Q: A phenylalanine sits among acidic side chains on a largely helical face of the target, a bacterial DUF2267 domain-containing protein. The starting design is a 65-residue minibinder.

Target: MDYQIFLDSVKRLQFIRTADAADAAIKAVLGILASSMNREQAEKFVSKLPEPLTIKTLRSPQARPLDITIEEFFDEIGSEFKLNTGQAKKLVDTVFRLTKDAVGEETITEVEFDMPAEVAEELEAA

Starting binder: MTVKEIRAARRRMNKAFKAGNYEEVERIYEEAVEEVEKSGLPEESKEEYKDAFRRFLDKIKDMQQ

Predicted complex (target, then binder):
Amino acid sequence: MDYQIFLDSVKRLQFIRTADAADAAIKAVLGILASSMNREQAEKFVSKLPEPLTIKTLRSPQARPLDITIEEFFDEIGSEFKLNTGQAKKLVDTVFRLTKDAVGEETITEVEFDMPAEVAEELEAA
Amino acid sequence: MTVKEIRAARRRMNKAFKAGNYEEVERIYEEAVEEVEKSGLPEESKEEYKDAFRRFLDKIKDMQQ
């Protein structure tokens, strides 16, 4: 899957207006997701995403995995992009759906074991 | 064992953990690994899913302590 498909899909959201905003939003969502699992599993996961998505740009090399709820996930995204919870959920779900299409169902099923349960449920449902 | 069943097993382990039923967590783990091993999945997929169940069990046990 080409990164341009990620950008185009996120730009279709009525509250994301530019390619630069879409790029920032994709990286923020995937940054939190990659940070919610240990580095080894995050590297395996991110290696299947299109350029320019890399482990270096998405995850701190020495951070311990984030233990977050899905509400905290939505709140972090909403705070960063000045979105209400409904808009934040739409953004996260859109990026999650694109990610599942890019990396495939087997990979997603495997990495769901490595993240907080609520995040895994949201990723599955998206 | 299908992807749907693998996800169901993960959810059952998490539910048992939240309920404090740690014997049930281990029972579900052992059952799931056995079902993966008996499945018609490619050997590489079997190894990947068994490894994922093991990592999840280890994470749950670390959270108990």

How do they meet?

A: The binder's first and third helices surround that phenylalanine, target F113, and reach the nearby T109, glutamates and D114. All structures and outcomes here come from computation, with none measured. Each trial is compared with the template, the best design so far.

Q: The first trial is R55Q. Binder R55 lies against target Q41 and forms a salt bridge with D114. What happens?

A: It ranks far worse, and the complex cannot be modelled with confidence. Glutamine is neutral, so losing the charge pair with D114 is a likely cause.

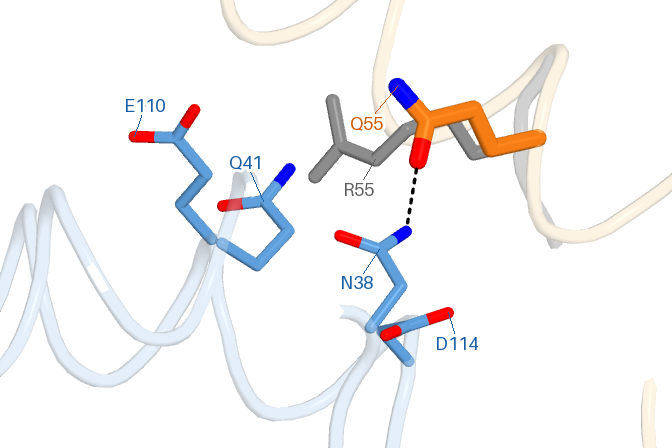
R55Q near target Q41 and D114, with the old side chain gray, the new one orange and target residues blue. The close-ups each come from a single predicted structure, whose polar contacts are dashed; only those that persist from model to model count as bonds in the text.

Q: Binder A52, also in the third helix, touches target F113. What about A52V?

A: Predicted binding is much weaker, with no reliable placement of the binder. A branched side chain may not fit so close to the ring.

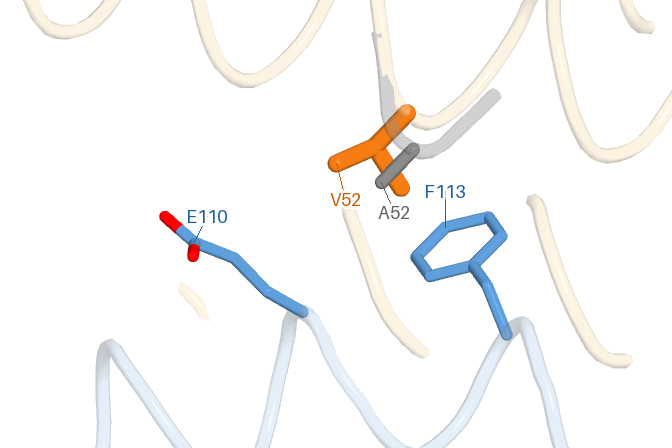
A52V beside target E110 and F113.

Q: Binder E48 pairs with target K44 but also presses against the like-charged E110. How does E48Y fare?

A: It is predicted to destabilize the complex greatly. The binding geometry is uncertain, but the bulky ring may crowd this spot.

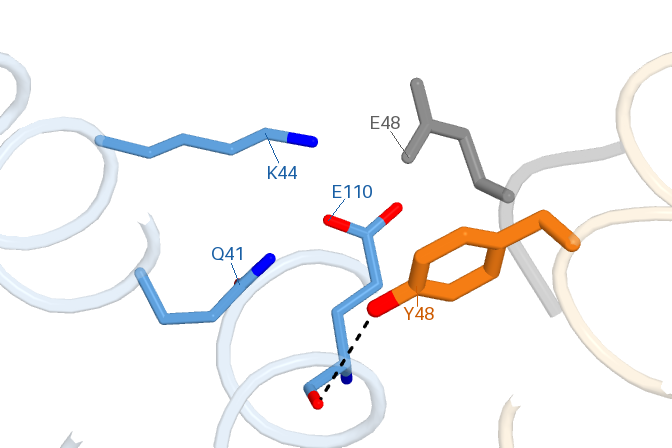
E48Y with target Q41, K44 and E110.

Q: A52S/R55F changes the alanine on target F113 and the arginine that reaches Q41 and D114. What is the result?

A: The pair ranks far worse and gives no dependable model. Serine brings a polar group to the ring and phenylalanine cannot pair with D114, but their effects cannot be separated.

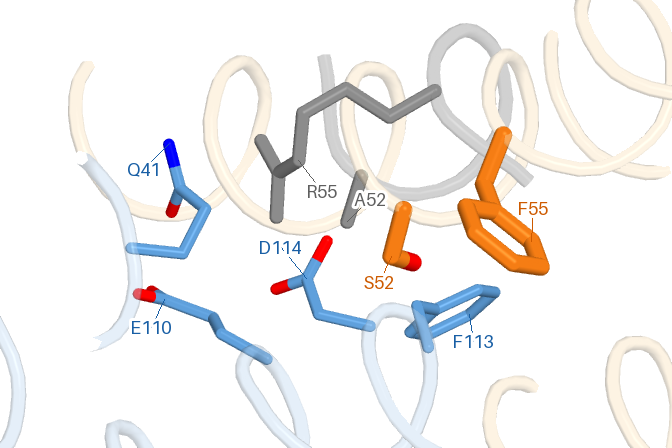
A52S/R55F laid onto the template's pose, near target Q41, F113 and D114.

Q: And E48A, at the glutamate between target K44 and E110?

A: Predicted binding is essentially unchanged, so the template stays. Alanine still touches E110. Losing the attraction to K44 may be offset by losing the repulsion from E110.

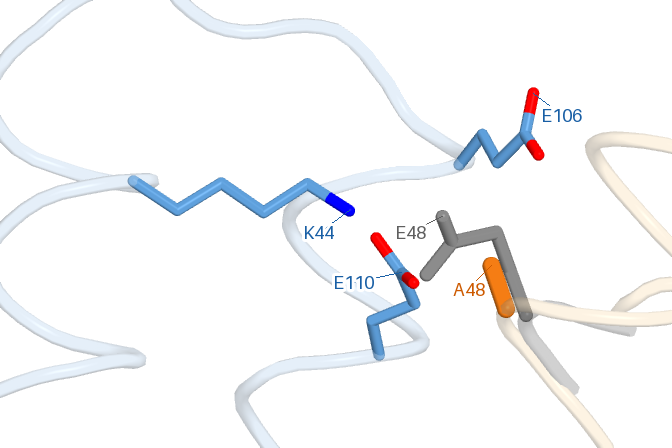
E48A near target K44 and E110.

Q: In the first helix, binder I6 rests on target T109 and F113. What does I6V do?

A: It is expected to be a weaker binder. Valine reaches the same residues but, one carbon smaller, probably fills the space less well.

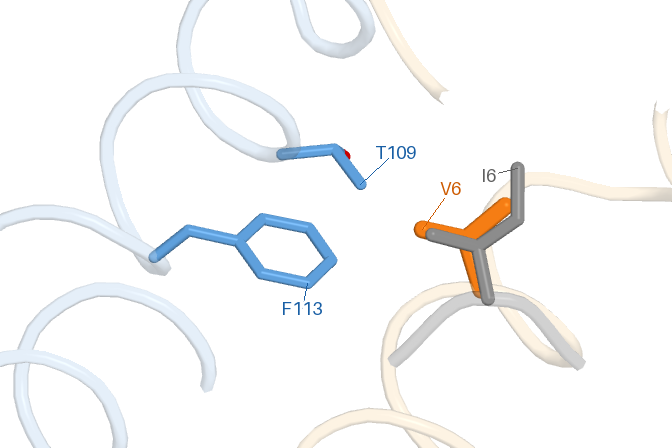
I6V against target T109 and F113.

Q: Next is R10F/F56Q. Binder R10 lies along target E112 and F113 and forms salt bridges with E112, E121 and E124, while binder F56 touches F113.

A: Predicted binding is sharply reduced, and the binder's position is uncertain. Both a positive charge and an aromatic contact are removed, and either loss could be responsible.

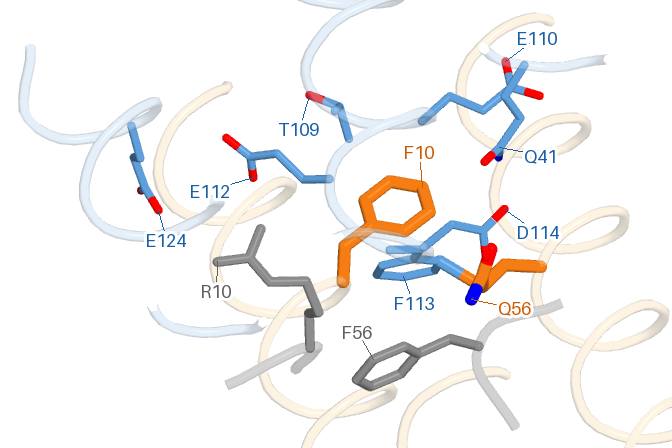
R10F/F56Q with target E112, F113, D114 and E124.

Q: What about I6L, again at the isoleucine on target T109 and F113?

A: It ranks far worse. Leucine keeps T109 but loses F113. It is the same size as isoleucine, so the position of the branch appears to matter.

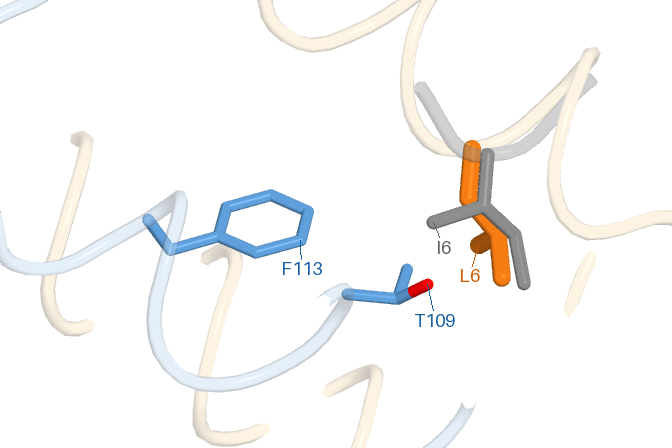
I6L beside target T109 and F113.

Q: And I6T, at that same contact with T109 and F113?

A: Predicted binding is much weaker, although threonine touches both. It resembles valine in shape yet costs more, suggesting that a hydroxyl suits this nonpolar contact poorly.

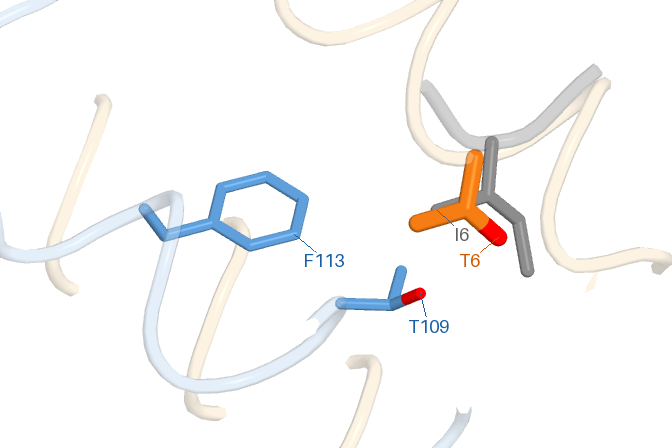
I6T with target T109 and F113.

Q: E48A/Y49F combines the alanine near target K44 and E110 with a mutation at binder Y49, which lies across E106, T109 and E110. How does it compare?

A: It ranks better and becomes the template. F49 keeps the tyrosine's contacts, A48 only grazes E110, and binder R7 now meets T109. Since E48A alone made little difference, Y49F probably contributes, perhaps by sparing a hydroxyl from burial, though it is not tested by itself.

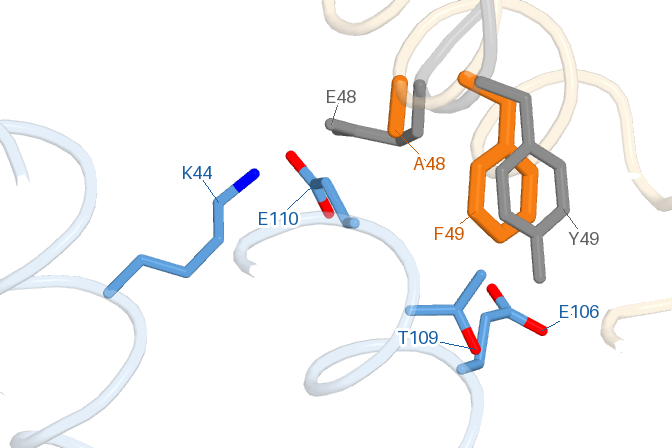
E48A/Y49F with target K44, E106, T109 and E110.

Q: In this template, binder R10 touches target E112 and F113 and pairs with E112 and E124. What does R10K do?

A: Predicted binding is reduced. Lysine stays against F113 and hydrogen-bonds to the E112 backbone, but the salt bridges go, even as binder R7 gains one with E124. Arginine's broad charged tip seems better at spanning these glutamates.

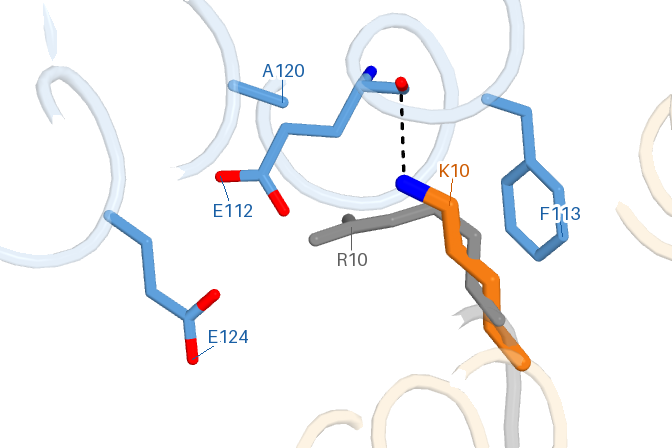
R10K near target E112, F113 and E124.

Q: Now F49L/K59R. Binder F49 covers target E106, T109 and E110, and binder K59 hydrogen-bonds to the F113 backbone.

A: This is expected to be a weaker binder. L49 only brushes E110, and binder R7 loses its packing against T109. R59 keeps the backbone bond and adds one to target M115. The lost ring is the likelier cause, though this trial does not isolate it.

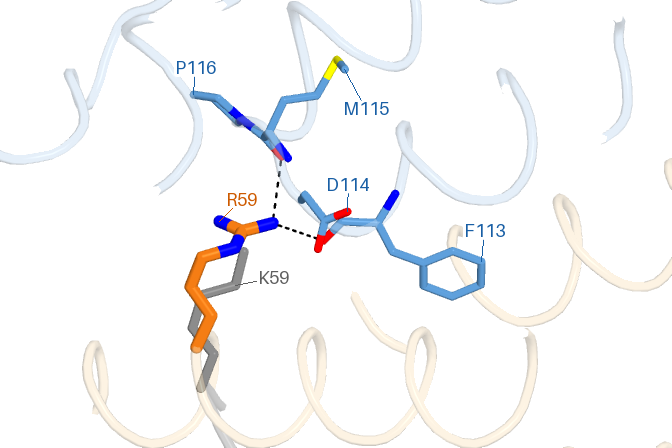
The K59R part of F49L/K59R, near target F113, D114 and M115.

Q: Binder F56 sits against target F113. How does F56I rank?

A: It ranks worse. Isoleucine still touches F113, and binder F49 now does too, but R55 loses its packing on Q41 and K59 its backbone bond. The aromatic ring may help seat this end of the helix.

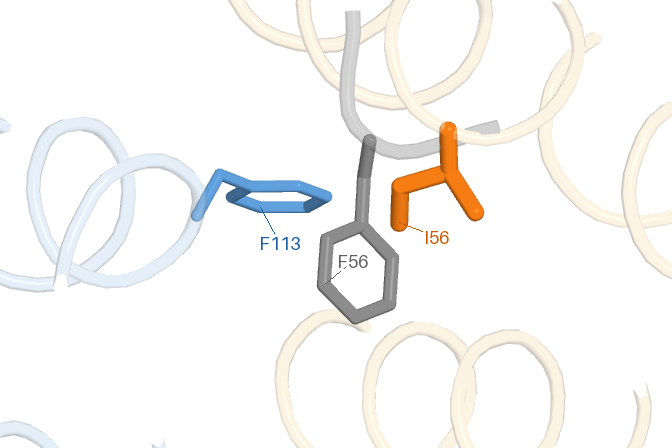
F56I against target F113.

Q: Binder V3, early in the first helix, touches target T109 in the template. What about V3L?

A: It is predicted to stabilize the complex and is carried forward. Leucine reaches E105 and E106 as well as T109, probably burying more surface along the glutamates' carbon stems.

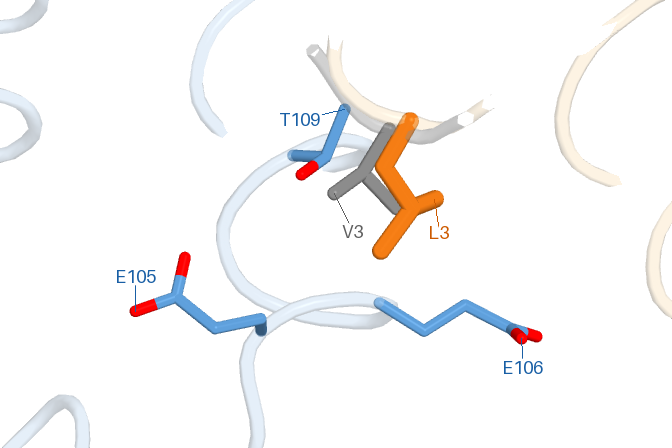
V3L with target E105, E106 and T109.

Q: In the third helix, binder S45 hydrogen-bonds to target E106. What follows from S45R?

A: Predicted binding is stronger, and R45 joins the template. Arginine lies along E106 and forms a salt bridge with it. That apparently outweighs binder F49 losing touch with E106 and binder R55 coming near the like-charged target K44.

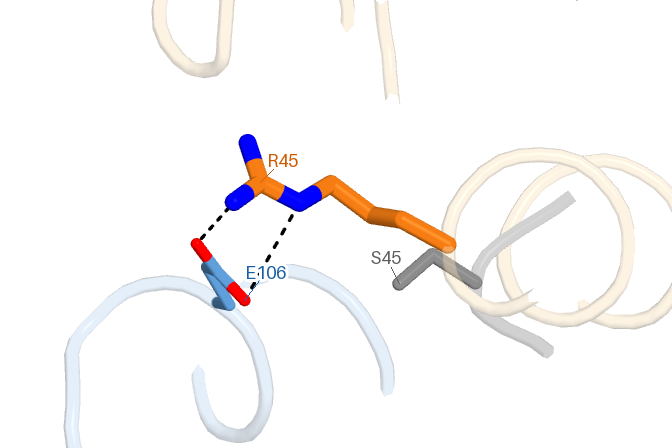
S45R beside target E106.

Q: What about K59R alone, at the lysine bonded to the target's F113 backbone?

A: It ranks about the same and is not kept. Arginine preserves the bond and adds contact with D114, to no clear benefit. This points further to F49L as the costly half of the earlier pair, although the template has changed since.

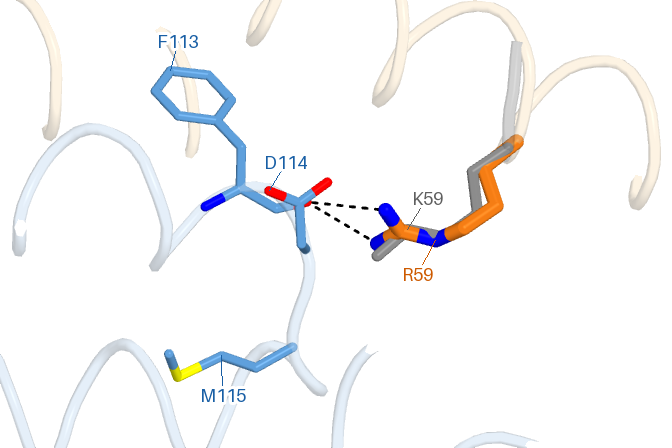
K59R near target F113, D114 and M115.

Q: Binder L3 spans target E105, E106 and T109. How does L3A fare?

A: It is expected to be a much weaker binder. Alanine keeps E105 and T109 but loses E106, and binder R7 loses its hydrogen bond and packing with T109. Together with the valine result, this suggests that nonpolar reach matters here.

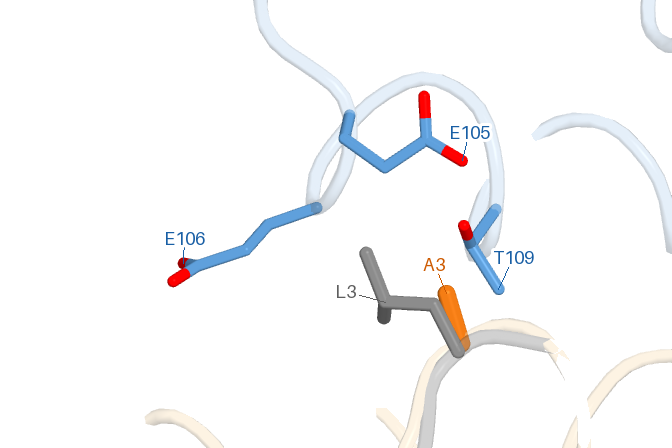
L3A with target E105, E106 and T109.

Q: R10E/R45S alters the binder arginine that touches target F113 and pairs with E112 and E124, and the one that pairs with E106. What happens?

A: It ranks far worse, without a trustworthy model of the complex. Serine gives up the E106 salt bridge, but earlier templates were modelled well with S45. That casts suspicion on E10, which would put negative charge among the target's glutamates.

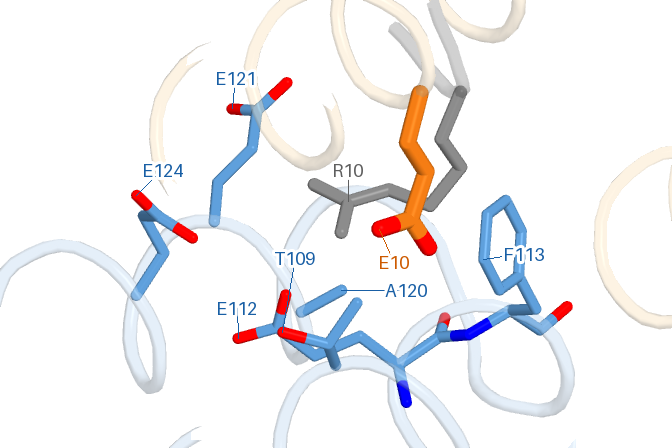
The R10E part of R10E/R45S, near target E112, F113, E121 and E124.

Q: Binder R7 forms salt bridges with target E105 and E112, hydrogen-bonds to T109, and lies against T109 and E124. What does R7K do?

A: Predicted binding is weaker. Lysine keeps the E105 bridge and the packing, but loses the E112 bridge and the T109 hydrogen bond. Its single amino group probably cannot serve as many partners as arginine's tip.

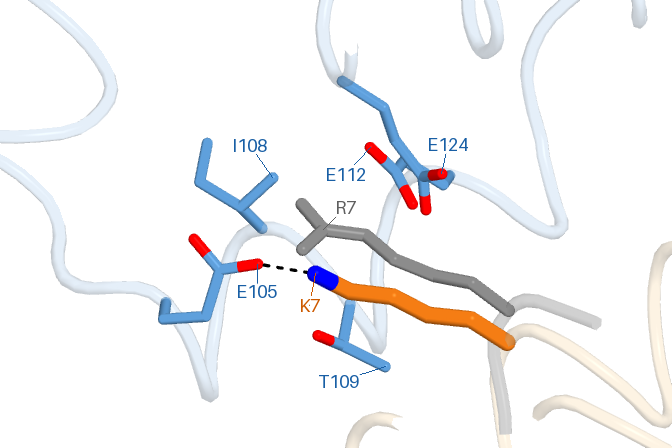
R7K with target E105, T109, E112 and E124.

Q: Which design is best overall?

A: The one carrying V3L/S45R/E48A/Y49F. It ranks far better than the start, and its interface is predicted with confidence.

Final binder: MTLKEIRAARRRMNKAFKAGNYEEVERIYEEAVEEVEKSGLPEERKEAFKDAFRRFLDKIKDMQQ

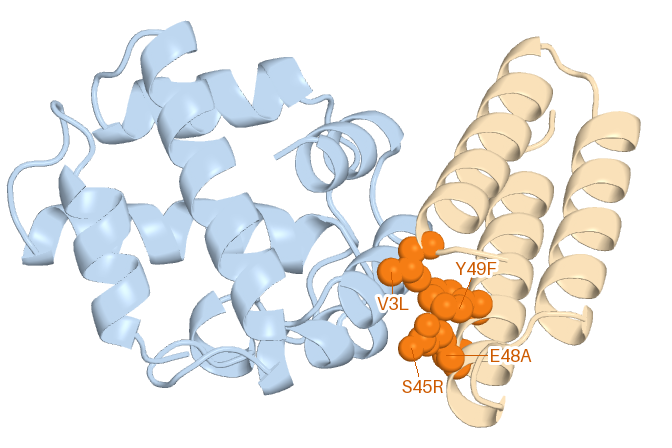
The final complex, with the target pale blue, the binder pale orange and the side chains that differ from the start as orange spheres.

Q: What does this target want from a binder?

A: The predictions favor a close nonpolar fit around target F113 and T109: isoleucine at binder position 6, a small alanine at 52, phenylalanine at 49 and 56, and leucine at 3. Binder F53 also touches F113 but is untested.

Around that patch they favor arginines facing the target's acids: binder R7 toward E105 and E112, R10 toward E112 and E124, R45 toward E106, and R55 toward D114. Binder R11, also untested, pairs with E124. Position 59 accepts lysine or arginine for its bond to the F113 backbone, and 48 accepts alanine or glutamate.

The predictions argue against extra bulk at 48 or 52, a smaller, polar or differently branched residue at 6, shortening 3, and giving up the rings at 49 or 56. They also disfavor lysine at 7 or 10 and removing the positive charge at 10 or 55.